# Designing a minibinder for a DUF3037 domain-containing protein

The target is a DUF3037 domain-containing protein from Bacteroidota, and the sequence used here may be just one domain of it. Its binding site spans strands, helices and loops, and mixes hydrophobic side chains with charged ones.

Target sequence: MKSCIIYKTFKDEYKIVAQCETSAGYLLAVTPVFIIPVNCSDEDLFSTILKVLNNSTEKVKAPARDDFPELQKKMLIDLQEKSFTKLYTGSTSCEIRVKDKILCIYPNTLLTAGKPRDGLSWIEEDKVVIEENAVNVDNLVLQVKELLGRKYY

Starting minibinder, 66 residues: DKENLSVDLGNVFLAEDPETGEELVLFPFRDKKGNLLLYAQTDGKIYYIKKLTEEELEEIREKFFE

Structure prediction before any mutation:
Amino acid sequence: MKSCIIYKTFKDEYKIVAQCETSAGYLLAVTPVFIIPVNCSDEDLFSTILKVLNNSTEKVKAPARDDFPELQKKMLIDLQEKSFTKLYTGSTSCEIRVKDKILCIYPNTLLTAGKPRDGLSWIEEDKVVIEENAVNVDNLVLQVKELLGRKYY
Amino acid sequence: DKENLSVDLGNVFLAEDPETGEELVLFPFRDKKGNLLLYAQTDGKIYYIKKLTEEELEEIREKFFE
Repeated sequence: MKSCIIYKTFKDEYKIVAQCETSAGYLLAVTPVFIIPVNCSDEDLFSTILKVLNNSTEKVKAPARDDFPELQKKMLIDLQEKSFTKLYTGSTSCEIRVKDKILCIYPNTLLTAGKPRDGLSWIEEDKVVIEENAVNVDNLVLQVKELLGRKYY
Repeated sequence: DKENLSVDLGNVFLAEDPETGEELVLFPFRDKKGNLLLYAQTDGKIYYIKKLTEEELEEIREKFFE
């Protein structure tokens, strides 16, 4: 499994972060965050996504309860965001998952309508599916940009 | 199903079982079918707890953030 999250902020930046499998079996976003301007070349966006997906294959220890506040702070620093709620209201996002030679791109919406504090959830019915061996600059970047251009909230 | 679970660092609840004192991390999550689910982590393992309503999620938020 390879996975990442891509945010497109209203300040015209992409923020791209790996999701790693934890020892408890769930995916968790792990620093570093890669920040590039939205006016980057398609090749720069593509290579950054692939780099982050390759970084996501590292398995990590599931954090203990007392580790979460510091993980949250470090993630916000690396994201260059004041809070998760402000990130969610100030961006669109999608999640990429690569499993069984299939790449899926899921656009995100709010977990709870009208309540950005509750976090995000992917939209299964709007996913884009690409065979991994057919992935290239044009089809990956085009689909990512299309999904990030939608307003679900 | 835990294989589809992505934990949102912006939406975890740091909790304690009031009867046992057990330290918990609660993860609300929406599955592919749109069901709102609650998971808990304790001792490095994750457990499914229950299906939630939005009202129950609000009650959890009030309990653990107040």

All structures and binding effects described here come from prediction, not measurement. Each design makes a pair of replacements in the binder and is compared with the template, the best design so far. Because replacements come in pairs, explanations are inferences.

## Leu9 to Tyr and Leu14 to Ser

What happens with tyrosine in the N-terminal loop and serine in the first strand? The design is a poorer predicted binder. Leu9 sits among target Leu28, Phe68, Gln72, Met75 and Phe84. Tyrosine keeps these neighbors, reaches target Leu71 and hydrogen-bonds to the backbone of target Ala29, but brings a polar group into a largely oily pocket. Ser14 still touches target Arg65 but loses leucine's packing against target Phe68 and Pro69, a plausible cost.

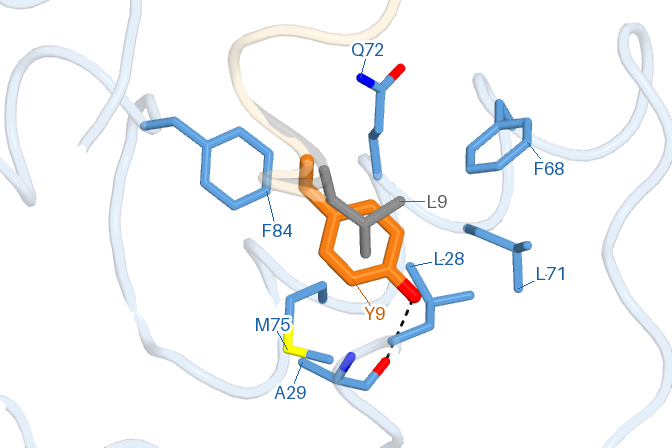
Leu9 to Tyr near target Leu28, Ala29, Phe68 and Phe84, with the old side chain gray, the new one orange and target residues blue. Only one of the repeated predictions is pictured each time, with dashes for its possible hydrogen bonds; the text goes by what most predictions agree on, which may be fewer bonds.

## Leu9 to Met and Val25 to Glu

How do methionine in that loop and glutamate in the second strand fare? They are predicted to weaken binding greatly. Met9 occupies the same pocket, gaining target Leu71 but losing Phe68. Glu25 keeps valine's neighbors, target Arg65 and Phe68, and hydrogen-bonds to that arginine's backbone. Placing a charge against the phenylalanine ring may cost more than this bond returns.

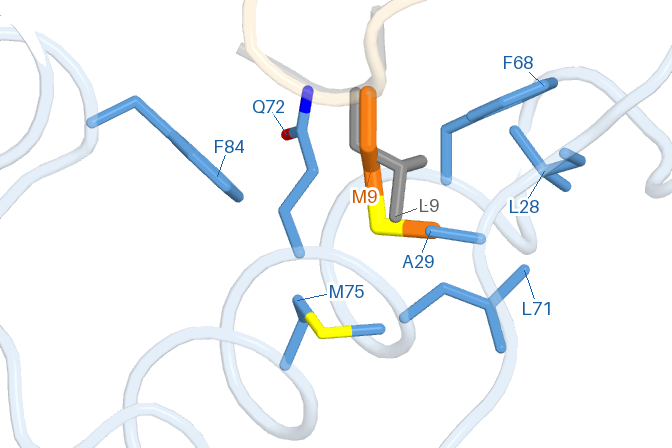
Leu9 to Met near target Leu28, Phe68, Leu71 and Met75.

## Ser6 to Ile and Phe64 to Tyr

What follows from isoleucine in the N-terminal loop and tyrosine in the helix? The design is superior by the score and becomes the template. Ser6 hydrogen-bonds to target Glu95 and Arg97, whereas Ile6 packs against target Gln19, Leu27, Glu95 and Trp122. Binder Val7 and Gly10 also gain backbone hydrogen bonds, to target Ala29 and Arg117 respectively. Position 64 has no steady target contact with either side chain, so covering the leucine and tryptophan surface is the likelier explanation.

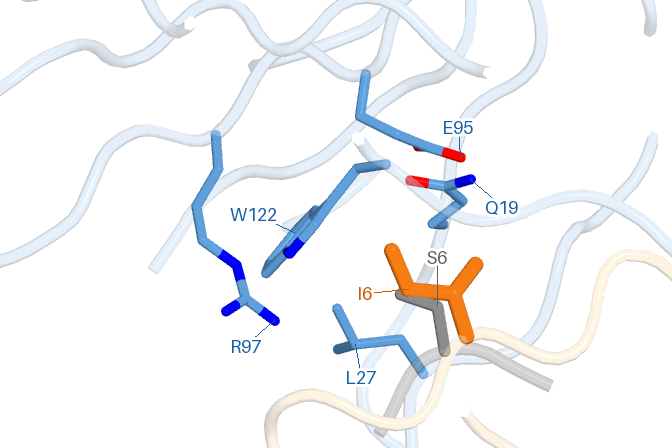
Ser6 to Ile near target Gln19, Leu27, Glu95, Arg97 and Trp122.

## Phe29 to His and Phe65 to Glu

What if two phenylalanines give way to polar residues? The pair is predicted to stabilize the complex, and this design becomes the template, retaining Ile6 and Tyr64. Position 29, in the second strand, only grazes target Leu111 before and after. Near the C-terminus, Phe65 rests against target Arg117, which Glu65 hardly reaches. Glutamate may suit that positive neighborhood, but the contacts do not explain the gain.

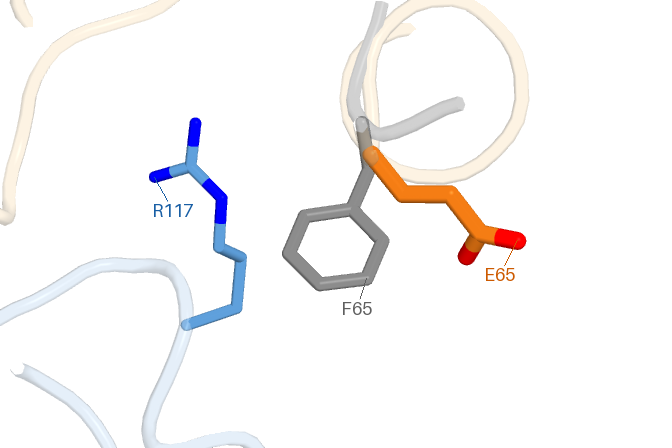
Phe65 to Glu near target Arg117.

## Asn11 to Asp and Glu23 to Leu

What comes of adding a charge in the loop and removing one from the second strand? The result is a much poorer predicted binder. Glu23 lies against target Arg65, near the like-charged Asp66. Leu23 packs against both, removing the repulsion but also the charge complementary to arginine. Position 11 stays marginal, though it now carries an acid near target Asp118. Binder Asp8 also loses its hydrogen bond to target Tyr88 and approaches target Glu95, suggesting a less favorable loop position.

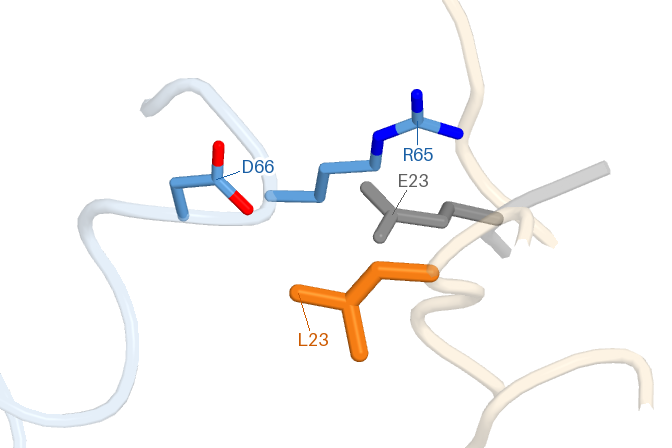
Glu23 to Leu near target Arg65 and Asp66.

## Lys2 to Asp and Asn4 to Gln

How does the binder respond to these replacements near its N-terminus? It is far inferior by the score. Position 2 moves from brushing target Ala24, Gly25 and Tyr26 to brushing target Lys99. Gln4 keeps asparagine's hydrogen bond to target Arg97, but trades packing on target Trp122 for contacts with target Gly25 and Leu27. The longer side chain may reposition the tail, although this hardly accounts for so large a drop.

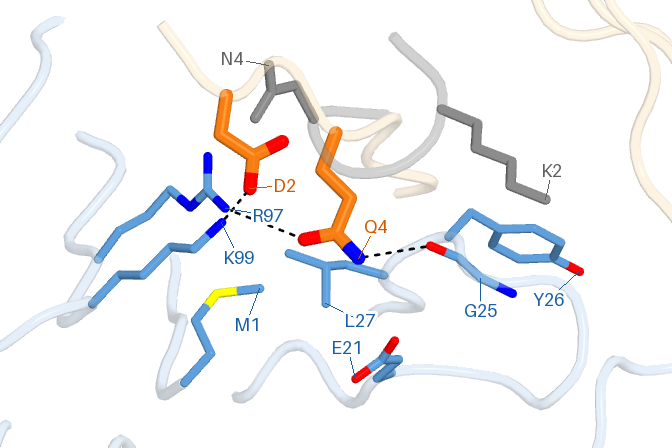
Asn4 to Gln and Lys2 to Asp near target Gly25, Leu27, Arg97 and Lys99.

## Glu16 to Met and Glu54 to Gln

What does neutralizing two glutamates do? It is predicted to weaken binding. In the first strand, Met16 loses glutamate's faint contact with target Arg65, and binder Leu14 loses its backbone hydrogen bond to that residue. In the helix, Gln54 packs more closely against target Thr112, while binder Leu57 leaves target Asp118. Less negative charge near the arginine may contribute to the decline.

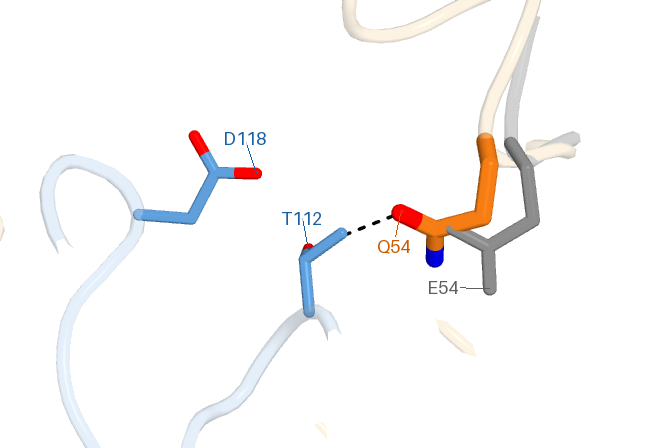
Glu54 to Gln near target Thr112 and Asp118.

## Phe27 to Tyr and Arg61 to Ala

What is the effect of a hydroxyl in the second strand and a shorter side chain in the helix? The complex is predicted to be strongly destabilized. Phe27 packs against target Tyr26 and Phe68, but tyrosine only skims them, perhaps because its hydroxyl suits this aromatic patch poorly. Ala61 gives up arginine's salt bridge with target Asp118 and its packing along target Lys115 and Arg117. Either loss could matter.

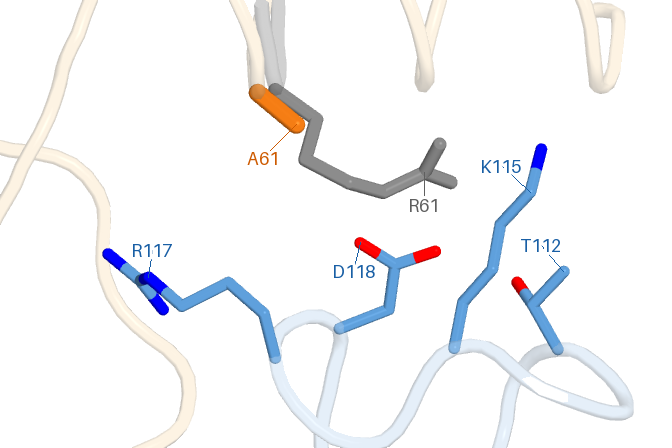
Arg61 to Ala near target Lys115, Arg117 and Asp118.

## Arg30 to Lys and Leu57 to Phe

How do a different base in the second strand and a larger hydrophobe in the helix perform? Predicted binding weakens sharply. Lys30 preserves the hydrogen bond to the backbone of target Leu111 and adds packing there, and Phe57 meets target Asp118 as leucine does. Farther away, binder Leu14 loses its backbone bond to target Arg65 and its contact with target Phe68. The binder may sit differently, since the local contacts alone do not explain the result.

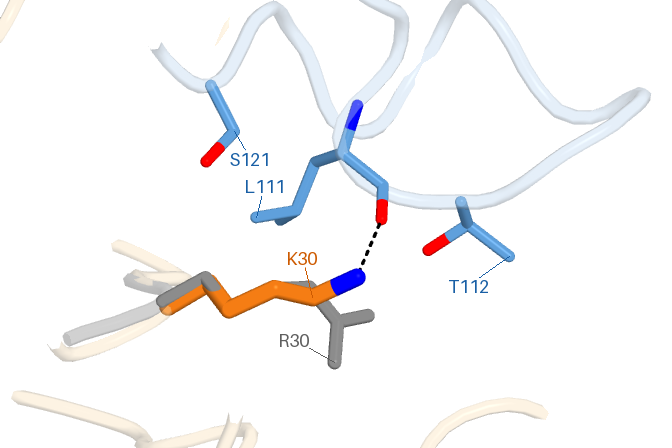
Arg30 to Lys near target Leu111, Thr112 and Ser121.

## Lys32 to Asp and Glu54 to Met

What about reversing a loop charge while putting methionine in the helix? This design is inferior by the score. Position 32 stays against target Glu124, so an acid now faces an acid, which is probably unfavorable. Met54 packs against target Thr112, but as with Gln54, the closer contact accompanies no overall gain.

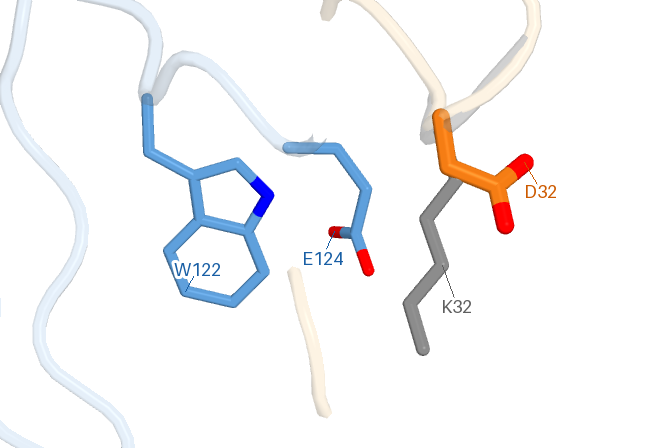
Lys32 to Asp near target Trp122 and Glu124.

## Arg30 to Phe and Leu57 to Ile

Where do an aromatic ring in the second strand and isoleucine in the helix lead? They give a far poorer predicted binder. Phe30 packs against target Leu111 and Ser121 but cannot make arginine's hydrogen bond to the target backbone. Ile57 largely withdraws from target Asp118. Binder Leu14 loses the same contacts as in the design with Lys30 and Phe57, so a shared shift may underlie both outcomes.

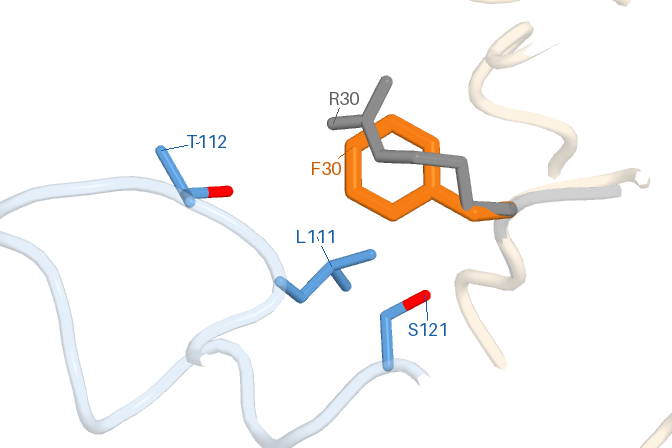
Arg30 to Phe near target Leu111, Thr112 and Ser121.

## Ile6 to Ser and Phe13 to Ile

What happens when serine returns to the loop and the first strand loses a ring? The pair is predicted to destabilize the complex. Ser6 recovers its hydrogen bonds to target Glu95 and Arg97 at the expense of isoleucine's packing. Ile13 loses phenylalanine's contact with target Arg117, and the backbone bonds from binder Gly10 and Val12 to that arginine disappear. The ring may help hold the arginine in place.

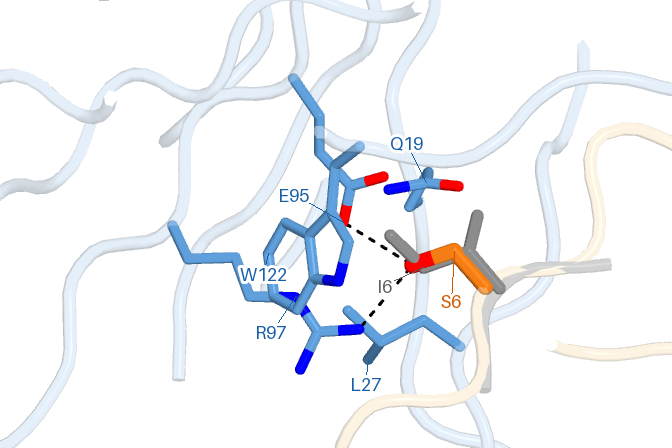
Ile6 to Ser near target Leu27, Glu95, Arg97 and Trp122.

## Ile6 to His and Leu14 to Glu

How do polar residues fare at these loop and strand positions? The design is a poorer predicted binder. His6 keeps isoleucine's neighbors and adds hydrogen bonds to target Gln19 and Glu95. Glu14 loses both packing and backbone bonding with target Arg65, leaving a charge against target Phe68 and Pro69. Together with the Ser14 design, this suggests that position 14 prefers a hydrophobic side chain.

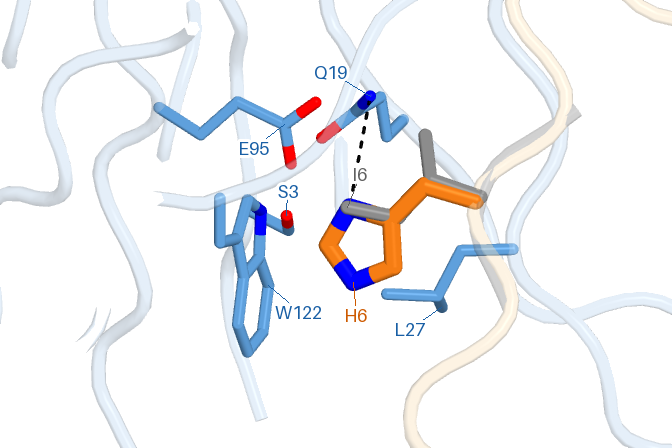
Ile6 to His near target Gln19, Leu27, Glu95 and Trp122.

## Leu5 to Phe and Gly44 to Ala

What does extra bulk in two loops do? It is predicted to weaken binding substantially. Like leucine, Phe5 packs against target Tyr26 and pairs its backbone with target Leu27. Position 44 remains at the fringe of target Ala24 and Ala62, while binder Leu14 loses its backbone bond to target Arg65. These contacts explain little; the loop may need a backbone shape that glycine adopts more easily.

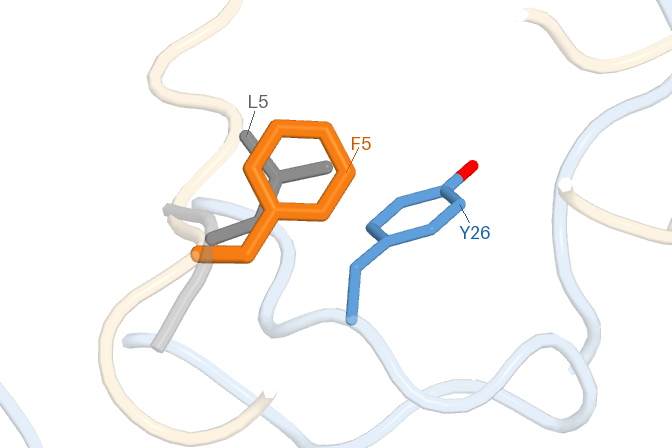
Leu5 to Phe near target Tyr26.

## Ile6 to Ser and Lys32 to Ala

What results from shortening these two loop side chains? The design is markedly inferior by the score. Ser6 again exchanges packing for hydrogen bonds, and binder Asn4 loses its contacts with target Arg97 and Trp122. Ala32 still touches target Glu124 but offers no opposite charge. The outcome fits a preference for isoleucine at position 6 and lysine at 32, without separating their effects.

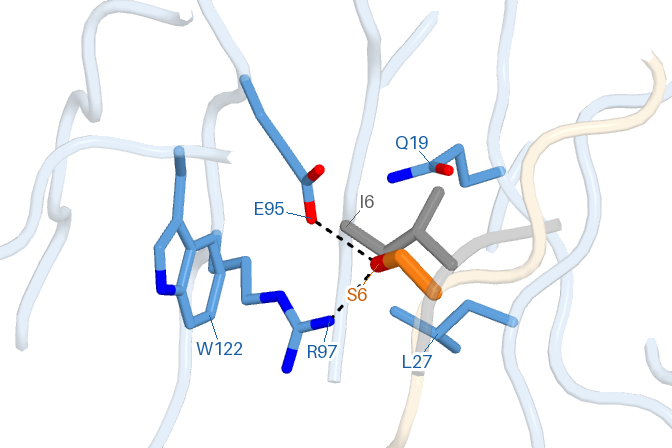
Ile6 to Ser near target Gln19, Leu27, Glu95 and Trp122.

## Leu5 to Ile and Leu36 to Ala

What if one leucine becomes its isomer and another is trimmed? The predicted complex is much less stable. Ile5 keeps the packing on target Tyr26 and the backbone pairing with target Leu27. In the third strand, Ala36 no longer reaches target Leu111, and binder Arg61 also leaves target Arg117. The lost leucine-to-leucine packing is a plausible cause, though isoleucine's different shape may contribute.

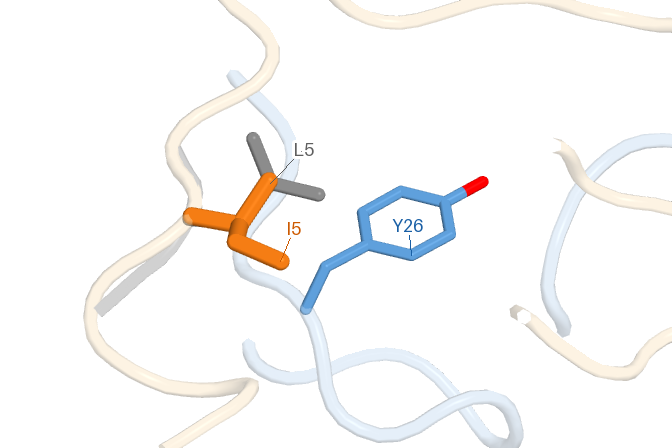
Leu5 to Ile near target Tyr26.

## Lys2 to Asn and Arg61 to His

How does the design fare with these replacements in the tail and helix? It is a considerably poorer predicted binder. Asn2 packs against target Tyr26, which lysine only brushes. His61 still touches target Arg117, but forms a hydrogen bond to target Asp118 in place of the salt bridge. Binder Gly10, Val12 and Phe13 all lose their hold on target Arg117. As the Ala61 design also suggests, arginine's reach and charge seem useful here.

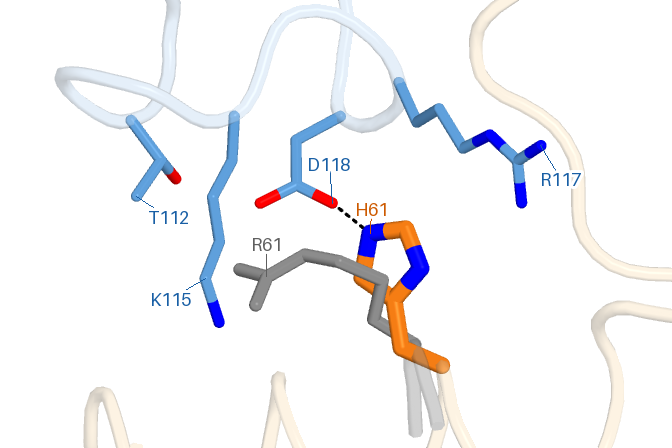
Arg61 to His near target Lys115, Arg117 and Asp118.

## The final sequence

The best design overall carries Ser6 to Ile, Phe29 to His, Phe64 to Tyr and Phe65 to Glu. It is a far better predicted binder than the starting design, and its interface is modelled with confidence.

Final minibinder: DKENLIVDLGNVFLAEDPETGEELVLFPHRDKKGNLLLYAQTDGKIYYIKKLTEEELEEIREKYEE

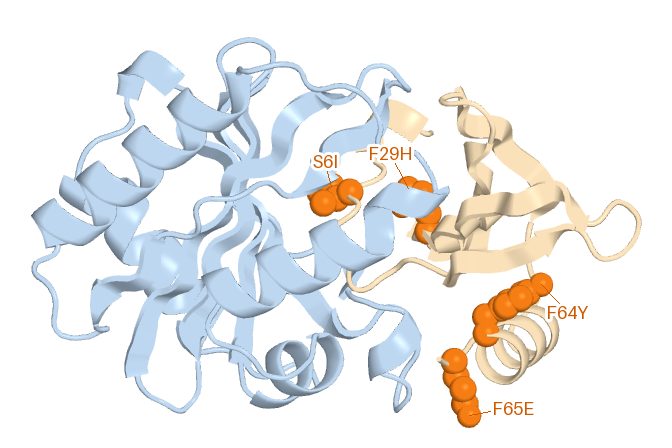
The final complex, with the target pale blue, the binder pale orange and side chains that differ from the start as orange spheres.

## What this target wants

The predictions favor an extended N-terminal segment whose backbone pairs with target Leu27 and Ala29. Along it, they favor Leu5 against target Tyr26, Ile6 over target Leu27 and Trp122, and Leu9 in the pocket around target Met75 and Phe84. Hydrophobic Leu14, Val25 and Phe27 cover target Phe68, while Leu36 meets target Leu111.

Around this core, the favored binder has Phe13 against target Arg117, Arg30 bonding to the backbone of target Leu111, Lys32 beside target Glu124, and Arg61 in a salt bridge with target Asp118. Polar residues suit its peripheral positions 29 and 65.

With the caution that no replacement is tested alone, the predictions argue against polar groups facing target Phe68, acids near target Asp118 or Glu124, and shorter side chains at binder positions 6, 36 and 61. They favor keeping hydrophobic packing and the backbone bonds to target Arg65 and Arg117 over trading them for new side-chain hydrogen bonds.